Scientist: A phenylalanine on a strand of the target lies beneath the tail of our 69-residue minibinder. The target is a STAS/SEC14 domain-containing protein from Hymenobacter.

Target sequence: MIPTPPLPLLQLTPRPDLGILMGRWGFQPGPAQLPAAYEELARVGLREKCCFWLQDIRRRTLNDPQTTQWLLTDFFPDMAAQLGARLCVAYLVGPDLHQQIVTGPAFAPIDSYTGQPFVVGFFGDEGEAISWLTAQQEAAHP

Starting binder: SKKLSPEERALYEKQKAAAKKLIEVVKNAPKPKVTEKHLKFLQKVVEKAEREGESNLSVYAFLYALLAL

Predicted starting complex, target first:
Amino acid sequence: MIPTPPLPLLQLTPRPDLGILMGRWGFQPGPAQLPAAYEELARVGLREKCCFWLQDIRRRTLNDPQTTQWLLTDFFPDMAAQLGARLCVAYLVGPDLHQQIVTGPAFAPIDSYTGQPFVVGFFGDEGEAISWLTAQQEAAHP
Amino acid sequence: SKKLSPEERALYEKQKAAAKKLIEVVKNAPKPKVTEKHLKFLQKVVEKAEREGESNLSVYAFLYALLAL
Repeated sequence: MIPTPPLPLLQLTPRPDLGILMGRWGFQPGPAQLPAAYEELARVGLREKCCFWLQDIRRRTLNDPQTTQWLLTDFFPDMAAQLGARLCVAYLVGPDLHQQIVTGPAFAPIDSYTGQPFVVGFFGDEGEAISWLTAQQEAAHP
Repeated sequence: SKKLSPEERALYEKQKAAAKKLIEVVKNAPKPKVTEKHLKFLQKVVEKAEREGESNLSVYAFLYALLAL
């Protein structure tokens, strides 16, 4: 039996042809590891000067709630400030979770992002995530 | 309200339980070092969840997705 190599926690692939920073998350890190992984994502995002991120989290499970709060109150705003631009992150989720998010369109909280330095979208299809990021790029550079 | 299959009910309850943990963290957050504007996004999402979460099936799913970032 040939052992399958373990997936990396986070594999980053800049796509300058698309203007997107792609991340593929291989598993759920512990709470001590997650900030370091996001700091690596930030380092690459700053190097590439890229504020349009596609993050494939289909292999992830749940963070502790403090990590989610940190991302939304600290990390994303700070990243946008360092980039000098609004940060747009498309998260690729499993189709079942995506279906549950979109079955109640009244909660789609686009207005919740009004005035925020970031916007997060959830998608069950990579092509749709890329299309959404392309639309965000076009809105920023008409 | 819409009747849920047993599988849909189980998923909803899982999402609700996880979402309630995030709700508690946000409600109990100390005053942040960041501007109040950034905390207000989460507070608005939490307020919507408390108002609508039992009547809108997607609200807890959205909070659950935020836990997976």

How do they meet?

Colleague: That residue is target Phe122. The binder's third helix and tail cover it, while its other two helices touch the surrounding surface. All structures and binding effects here are computed rather than measured, and may be mistaken.

Scientist: Each trial alters the best binder design so far. What happens with Leu69 to Gln, at its tip?

Colleague: Predicted binding is far weaker. Leucine nestles among target Leu71, Phe76, Tyr91 and Phe122, and the variant has no reliable placement. This greasy pocket probably suits a polar amide poorly.

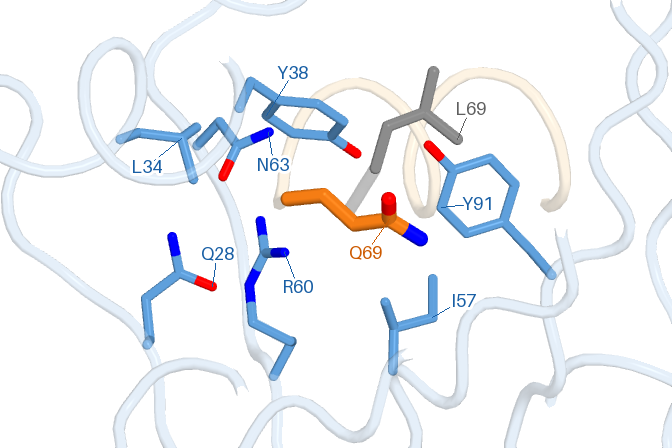
Leu69 to Gln overlaid on the earlier pose, with the old side chain gray, the new orange, and target residues including Arg60 and Tyr91 blue. These views use one predicted model apiece and draw its polar contacts as dashes; the text counts only contacts that most of the models share.

Scientist: And Val59 to Arg with Ala65 to Trp, in the third helix?

Colleague: They come out far behind in the prediction. Val59 originally touches target Phe107, and Ala65 sits against target Leu97 and Phe122. No convincing pose remains, perhaps because tryptophan is too bulky, though arginine could contribute.

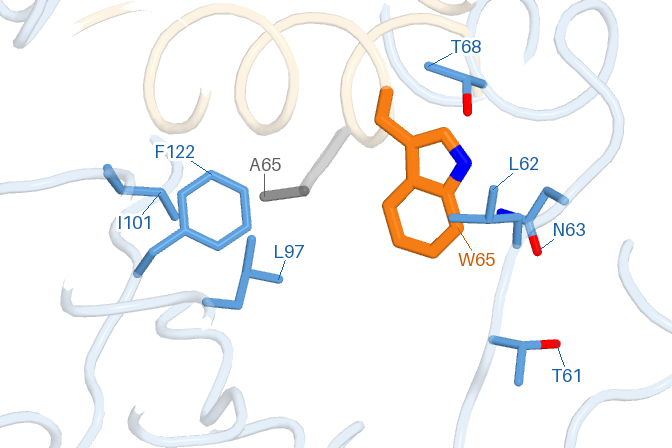
Ala65 to Trp overlaid on the earlier pose, near target Leu97 and Phe122.

Scientist: What about Leu67 to Met, near that helix's end?

Colleague: It is predicted to be tolerated, without gain, so leucine stays. Methionine loses one hydrogen bond to target Asn63 but keeps their backbone-to-backbone bond and still touches target Pro65.

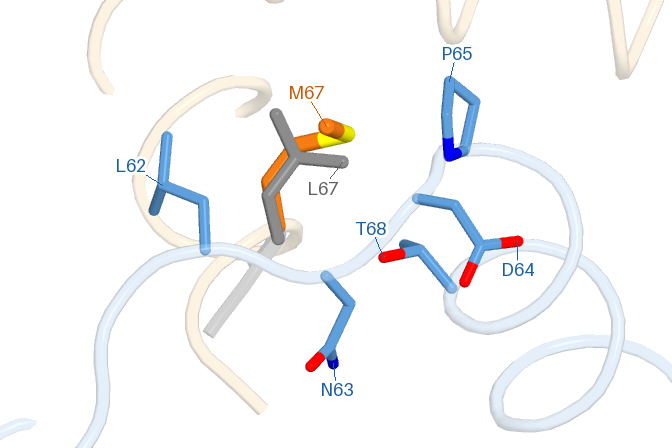
Leu67 to Met beside target Asn63 and Pro65.

Scientist: Lys37 to Arg, in the second helix?

Colleague: That is expected to help, and it joins the best design so far. Both positively charged residues hydrogen-bond to the backbone of target Gly115, so the local contact doesn't explain the gain. Elsewhere, binder Gln15 and Tyr64 gain hydrogen bonds to target Gln100, and some packing shifts.

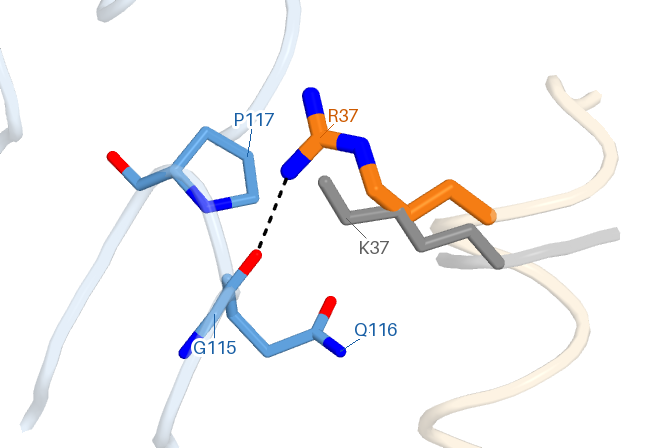
Lys37 to Arg near target Gly115, Gln116 and Pro117.

Scientist: Suppose we pair Val26 to Ile, in the first helix, with Leu67 to Val.

Colleague: The result is expected to be a much weaker binder. Val26 only grazes target Gln69, whereas Leu67 rests on target Leu62 and Pro65 and bonds to target Asn63. The variant lacks a dependable pose. Valine's shorter reach may matter, but neither substitution is isolated.

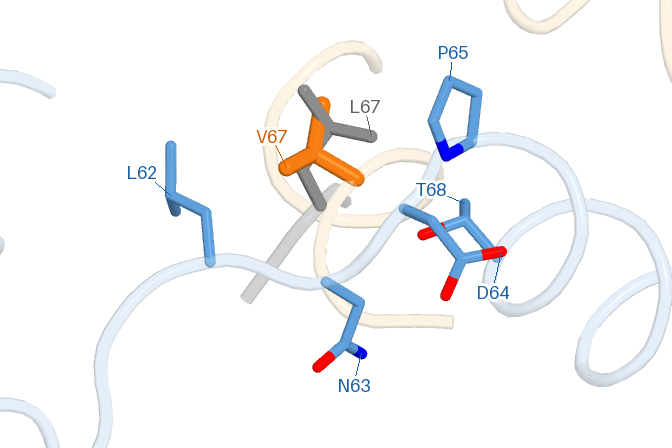
Leu67 to Val overlaid on the earlier pose, near target Leu62, Asn63 and Pro65.

Scientist: How about Lys14 to Leu in the first helix and Ala68 to Met in the third?

Colleague: Together they are expected to hurt. Position 14 loses a faint contact with target Gln100, while position 68 keeps its backbone bond to target Arg60 without adding packing. Binder Tyr64 also loses its bond to target Gln100.

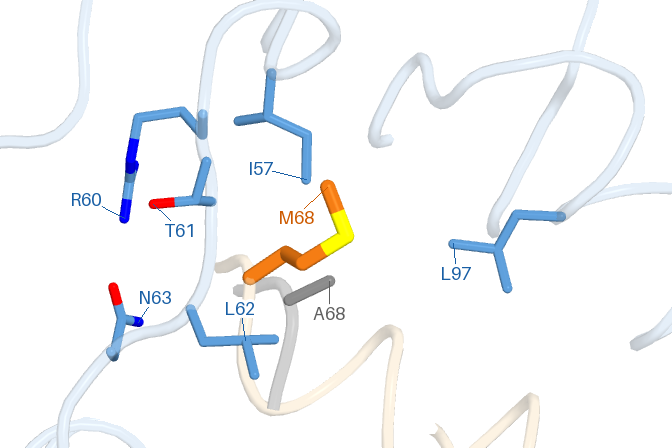
Ala68 to Met near target Arg60 and Leu62.

Scientist: What of Phe41 to Leu and Phe62 to Leu, in the second and third helices?

Colleague: They are predicted to be very damaging. Phe41 lies among target Leu72, Tyr113 and Phe118, and Phe62 meets target Ala108 and Tyr113. With both rings gone, placement becomes uncertain, suggesting that leucines cannot cover this broad patch.

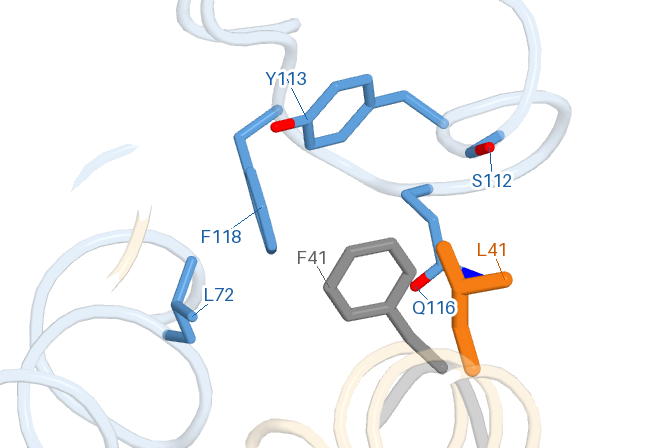
Phe41 to Leu overlaid on the earlier pose, near target Tyr113 and Phe118.

Scientist: And His38 to Met, in the second helix, with Val59 to Glu?

Colleague: Predicted binding is stronger, and both carry forward. Histidine touches target Pro77, whereas methionine reaches target Leu72, Thr73, Gln116 and Phe118, the last two relinquished by binder Phe41. Position 59 has no lasting contact either way. A flexible, nonpolar methionine plausibly suits this patch, although glutamate may contribute.

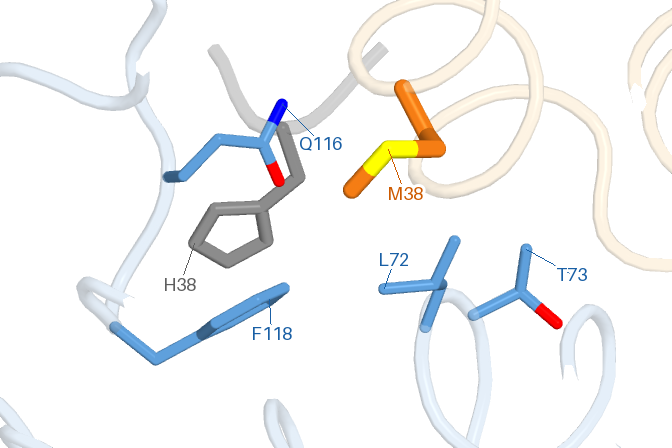
His38 to Met near target Leu72, Thr73 and Phe118, with the old binder overlaid on the new pose.

Scientist: Ala29 to Val, in a loop, with Ala61 to Gly, in the third helix?

Colleague: This pair comes out behind in the prediction. Valine preserves the contact with target Gln69, but glycine only brushes target Gln100, where alanine packs. Losing that methyl group may also loosen the helix.

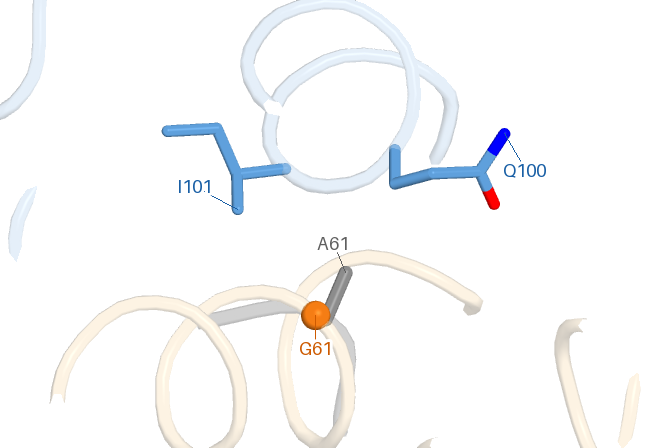
Ala61 to Gly beside target Gln100 and Ile101.

Scientist: What follows from Leu22 to Ala, in the first helix, plus Phe41 to Ala?

Colleague: Much weaker predicted binding. Leu22 covers target Pro65 and Thr68, and Phe41 now meets target Ile110 and Thr114. Trimming both leaves no trustworthy pose, probably because too much nonpolar surface disappears.

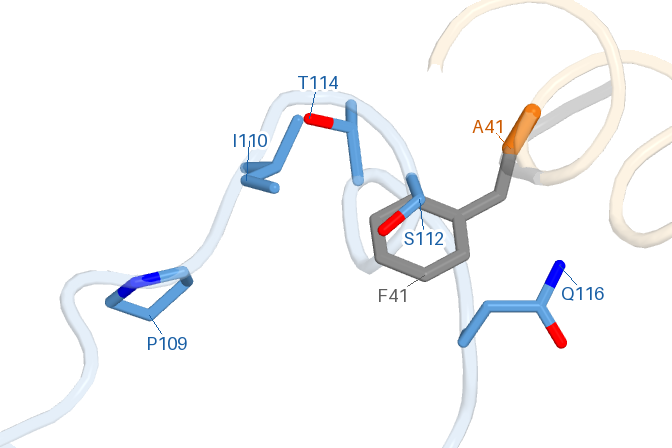
Phe41 to Ala near target Ile110 and Thr114.

Scientist: And Phe41 to Tyr with Leu67 to Val?

Colleague: That is expected to be a weaker binder. Tyrosine, with its added hydroxyl, loses the ring's packing and just skims target Gln116. Valine keeps the bonds to target Asn63 but loses target Leu62, Pro65 and Thr68. Either loss could matter.

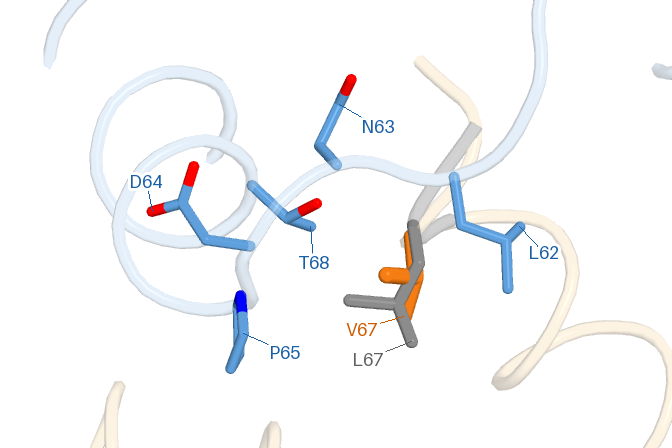
Leu67 to Val beside target Leu62, Asn63 and Pro65.

Scientist: How does Leu69 to Ile fare?

Colleague: Predicted binding is about unchanged, so leucine remains. Isoleucine keeps target Tyr91 and Phe122 and adds target Leu71 and Phe76, but drops a backbone bond to target Asn63. The pocket seems to accept either similarly sized hydrocarbon.

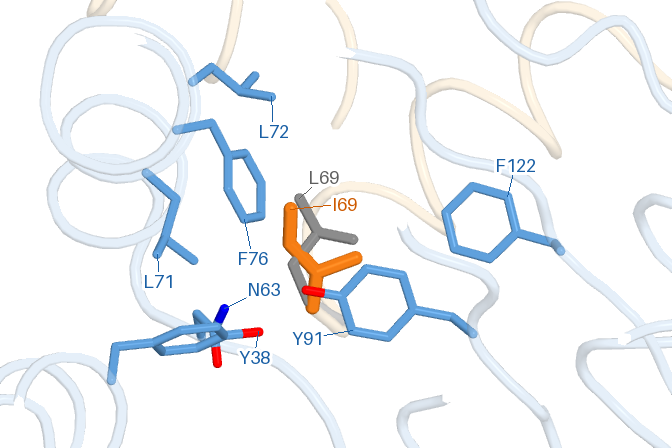
Leu69 to Ile among target Leu71, Phe76, Tyr91 and Phe122.

Scientist: Val34 to Ser, in the second helix, with Glu59 to Val?

Colleague: These are expected to hurt greatly. Val34 leans on target Thr73, Glu59 has no regular partner, and the variant cannot be placed reliably. Since earlier designs accommodate Val59, polar serine is a suspect, though an unproven one.

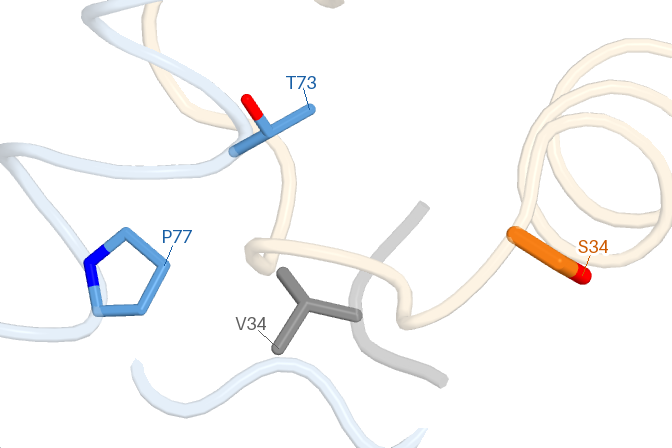
Val34 to Ser overlaid on the earlier pose, near target Thr73 and Pro77.

Scientist: What about Gln15 to Leu, in the first helix, with Leu69 to Phe?

Colleague: The prediction puts them far behind. Leucine's side chain cannot reproduce glutamine's hydrogen bond to target Gln100, and phenylalanine may crowd the pocket at target Tyr91 and Phe122. No clear pose emerges to distinguish these explanations.

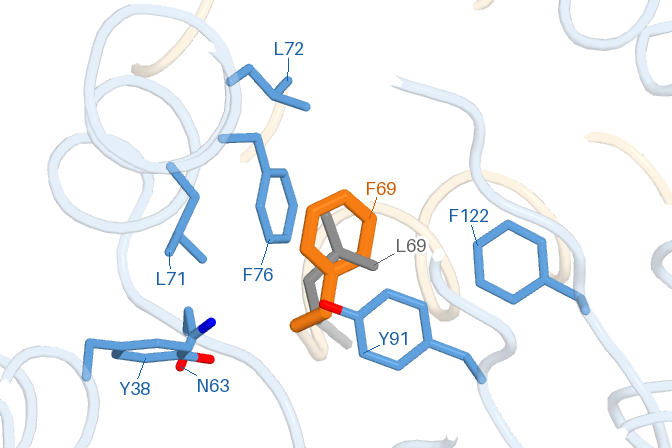
Leu69 to Phe among target Phe76, Tyr91 and Phe122.

Scientist: Phe62 to Ala with Leu67 to Pro?

Colleague: That combination is predicted to be damaging. Alanine retains target Pro109 but loses target Phe122. Proline keeps target Leu62 and the bonds to target Asn63, yet gives up target Pro65 and Thr68. Reduced packing is a likely cause.

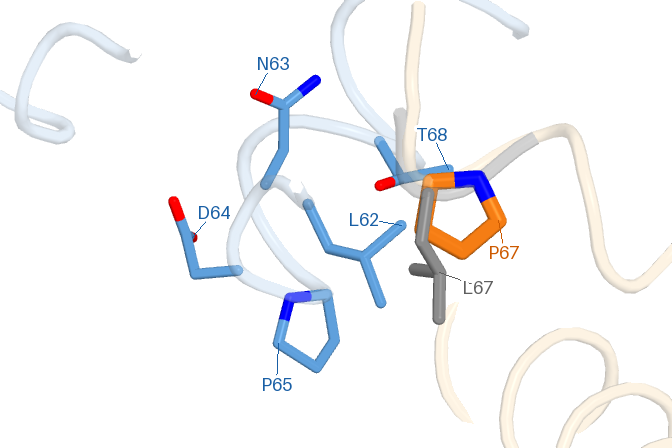
Leu67 to Pro beside target Leu62, Asn63 and Pro65.

Scientist: And Leu22 to Ile with Val34 to Ala?

Colleague: They come out ahead in the prediction, giving the best design so far. Isoleucine keeps target Thr68 but loses target Pro65, and alanine still touches target Thr73. Binder Ala29 now reaches that threonine too, while binder Arg37 trades its bond to target Gly115 for packing against target Gln116 and Pro117. The smaller alanine might let this region settle closer, but either substitution could be responsible.

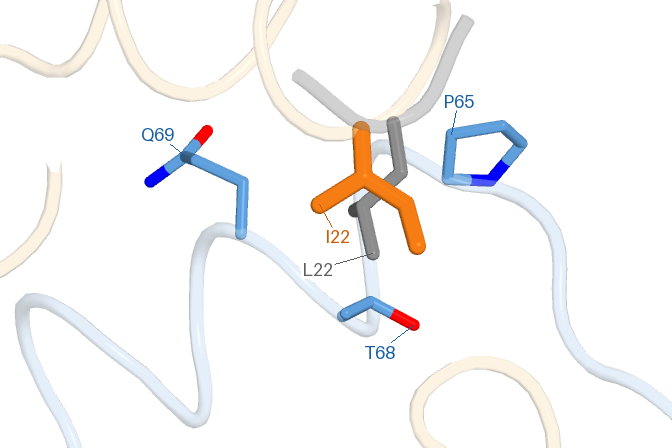
Leu22 to Ile near target Pro65, Thr68 and Gln69.

Scientist: What about Lys21 to Ala and Val25 to Pro, in the first helix?

Colleague: Predicted binding is far weaker. Alanine preserves the contact with target Pro65, but proline loses valine's hold on target Pro65, Gln66 and Gln69. Binder Ala29 and Lys31 lose packing too. Lacking a backbone amide hydrogen, proline may distort the helix and shift the following loop.

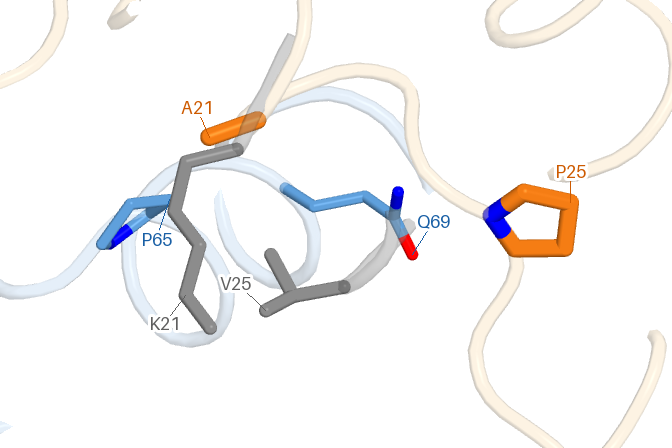
Val25 to Pro and Lys21 to Ala near target Pro65 and Gln69, with the old binder overlaid on the new pose.

Scientist: Which design leads overall?

Colleague: The one combining Leu22 to Ile, Val34 to Ala, Lys37 to Arg, His38 to Met and Val59 to Glu. It is expected to bind much more strongly than the start, with a confidently modelled interface.

Its sequence: SKKLSPEERALYEKQKAAAKKIIEVVKNAPKPKATERMLKFLQKVVEKAEREGESNLSEYAFLYALLAL

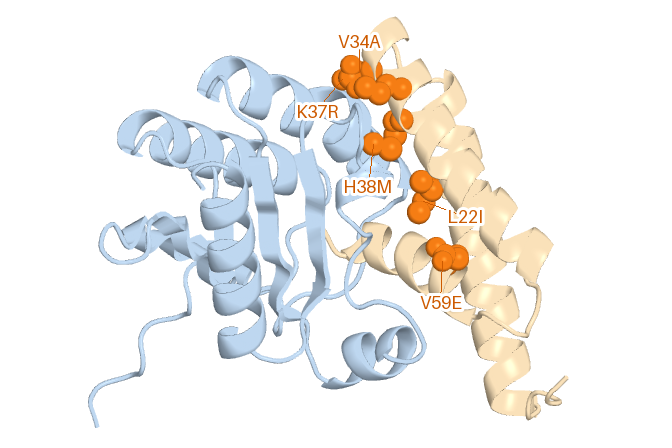
The final complex, with the target pale blue, the binder pale orange and the substituted side chains as orange spheres.

Scientist: So what does this target want from a binder?

Colleague: The predictions favor leucine or isoleucine at binder position 69, against target Tyr91 and Phe122, with nearby backbone bonds to target Arg60 and Asn63. They also favor leucine or methionine at 67 and arginine at 37.

Paired substitutions suggest, less certainly, phenylalanines at binder positions 41 and 62, methionine at 38 together with glutamate at 59, alanines at 34, 61 and 65, and branched nonpolar side chains at 22 and 25. The predictions argue against glutamine at 69 and, more tentatively, against large rings at 65 or 69, valine or proline at 67, serine at 34 and proline at 25.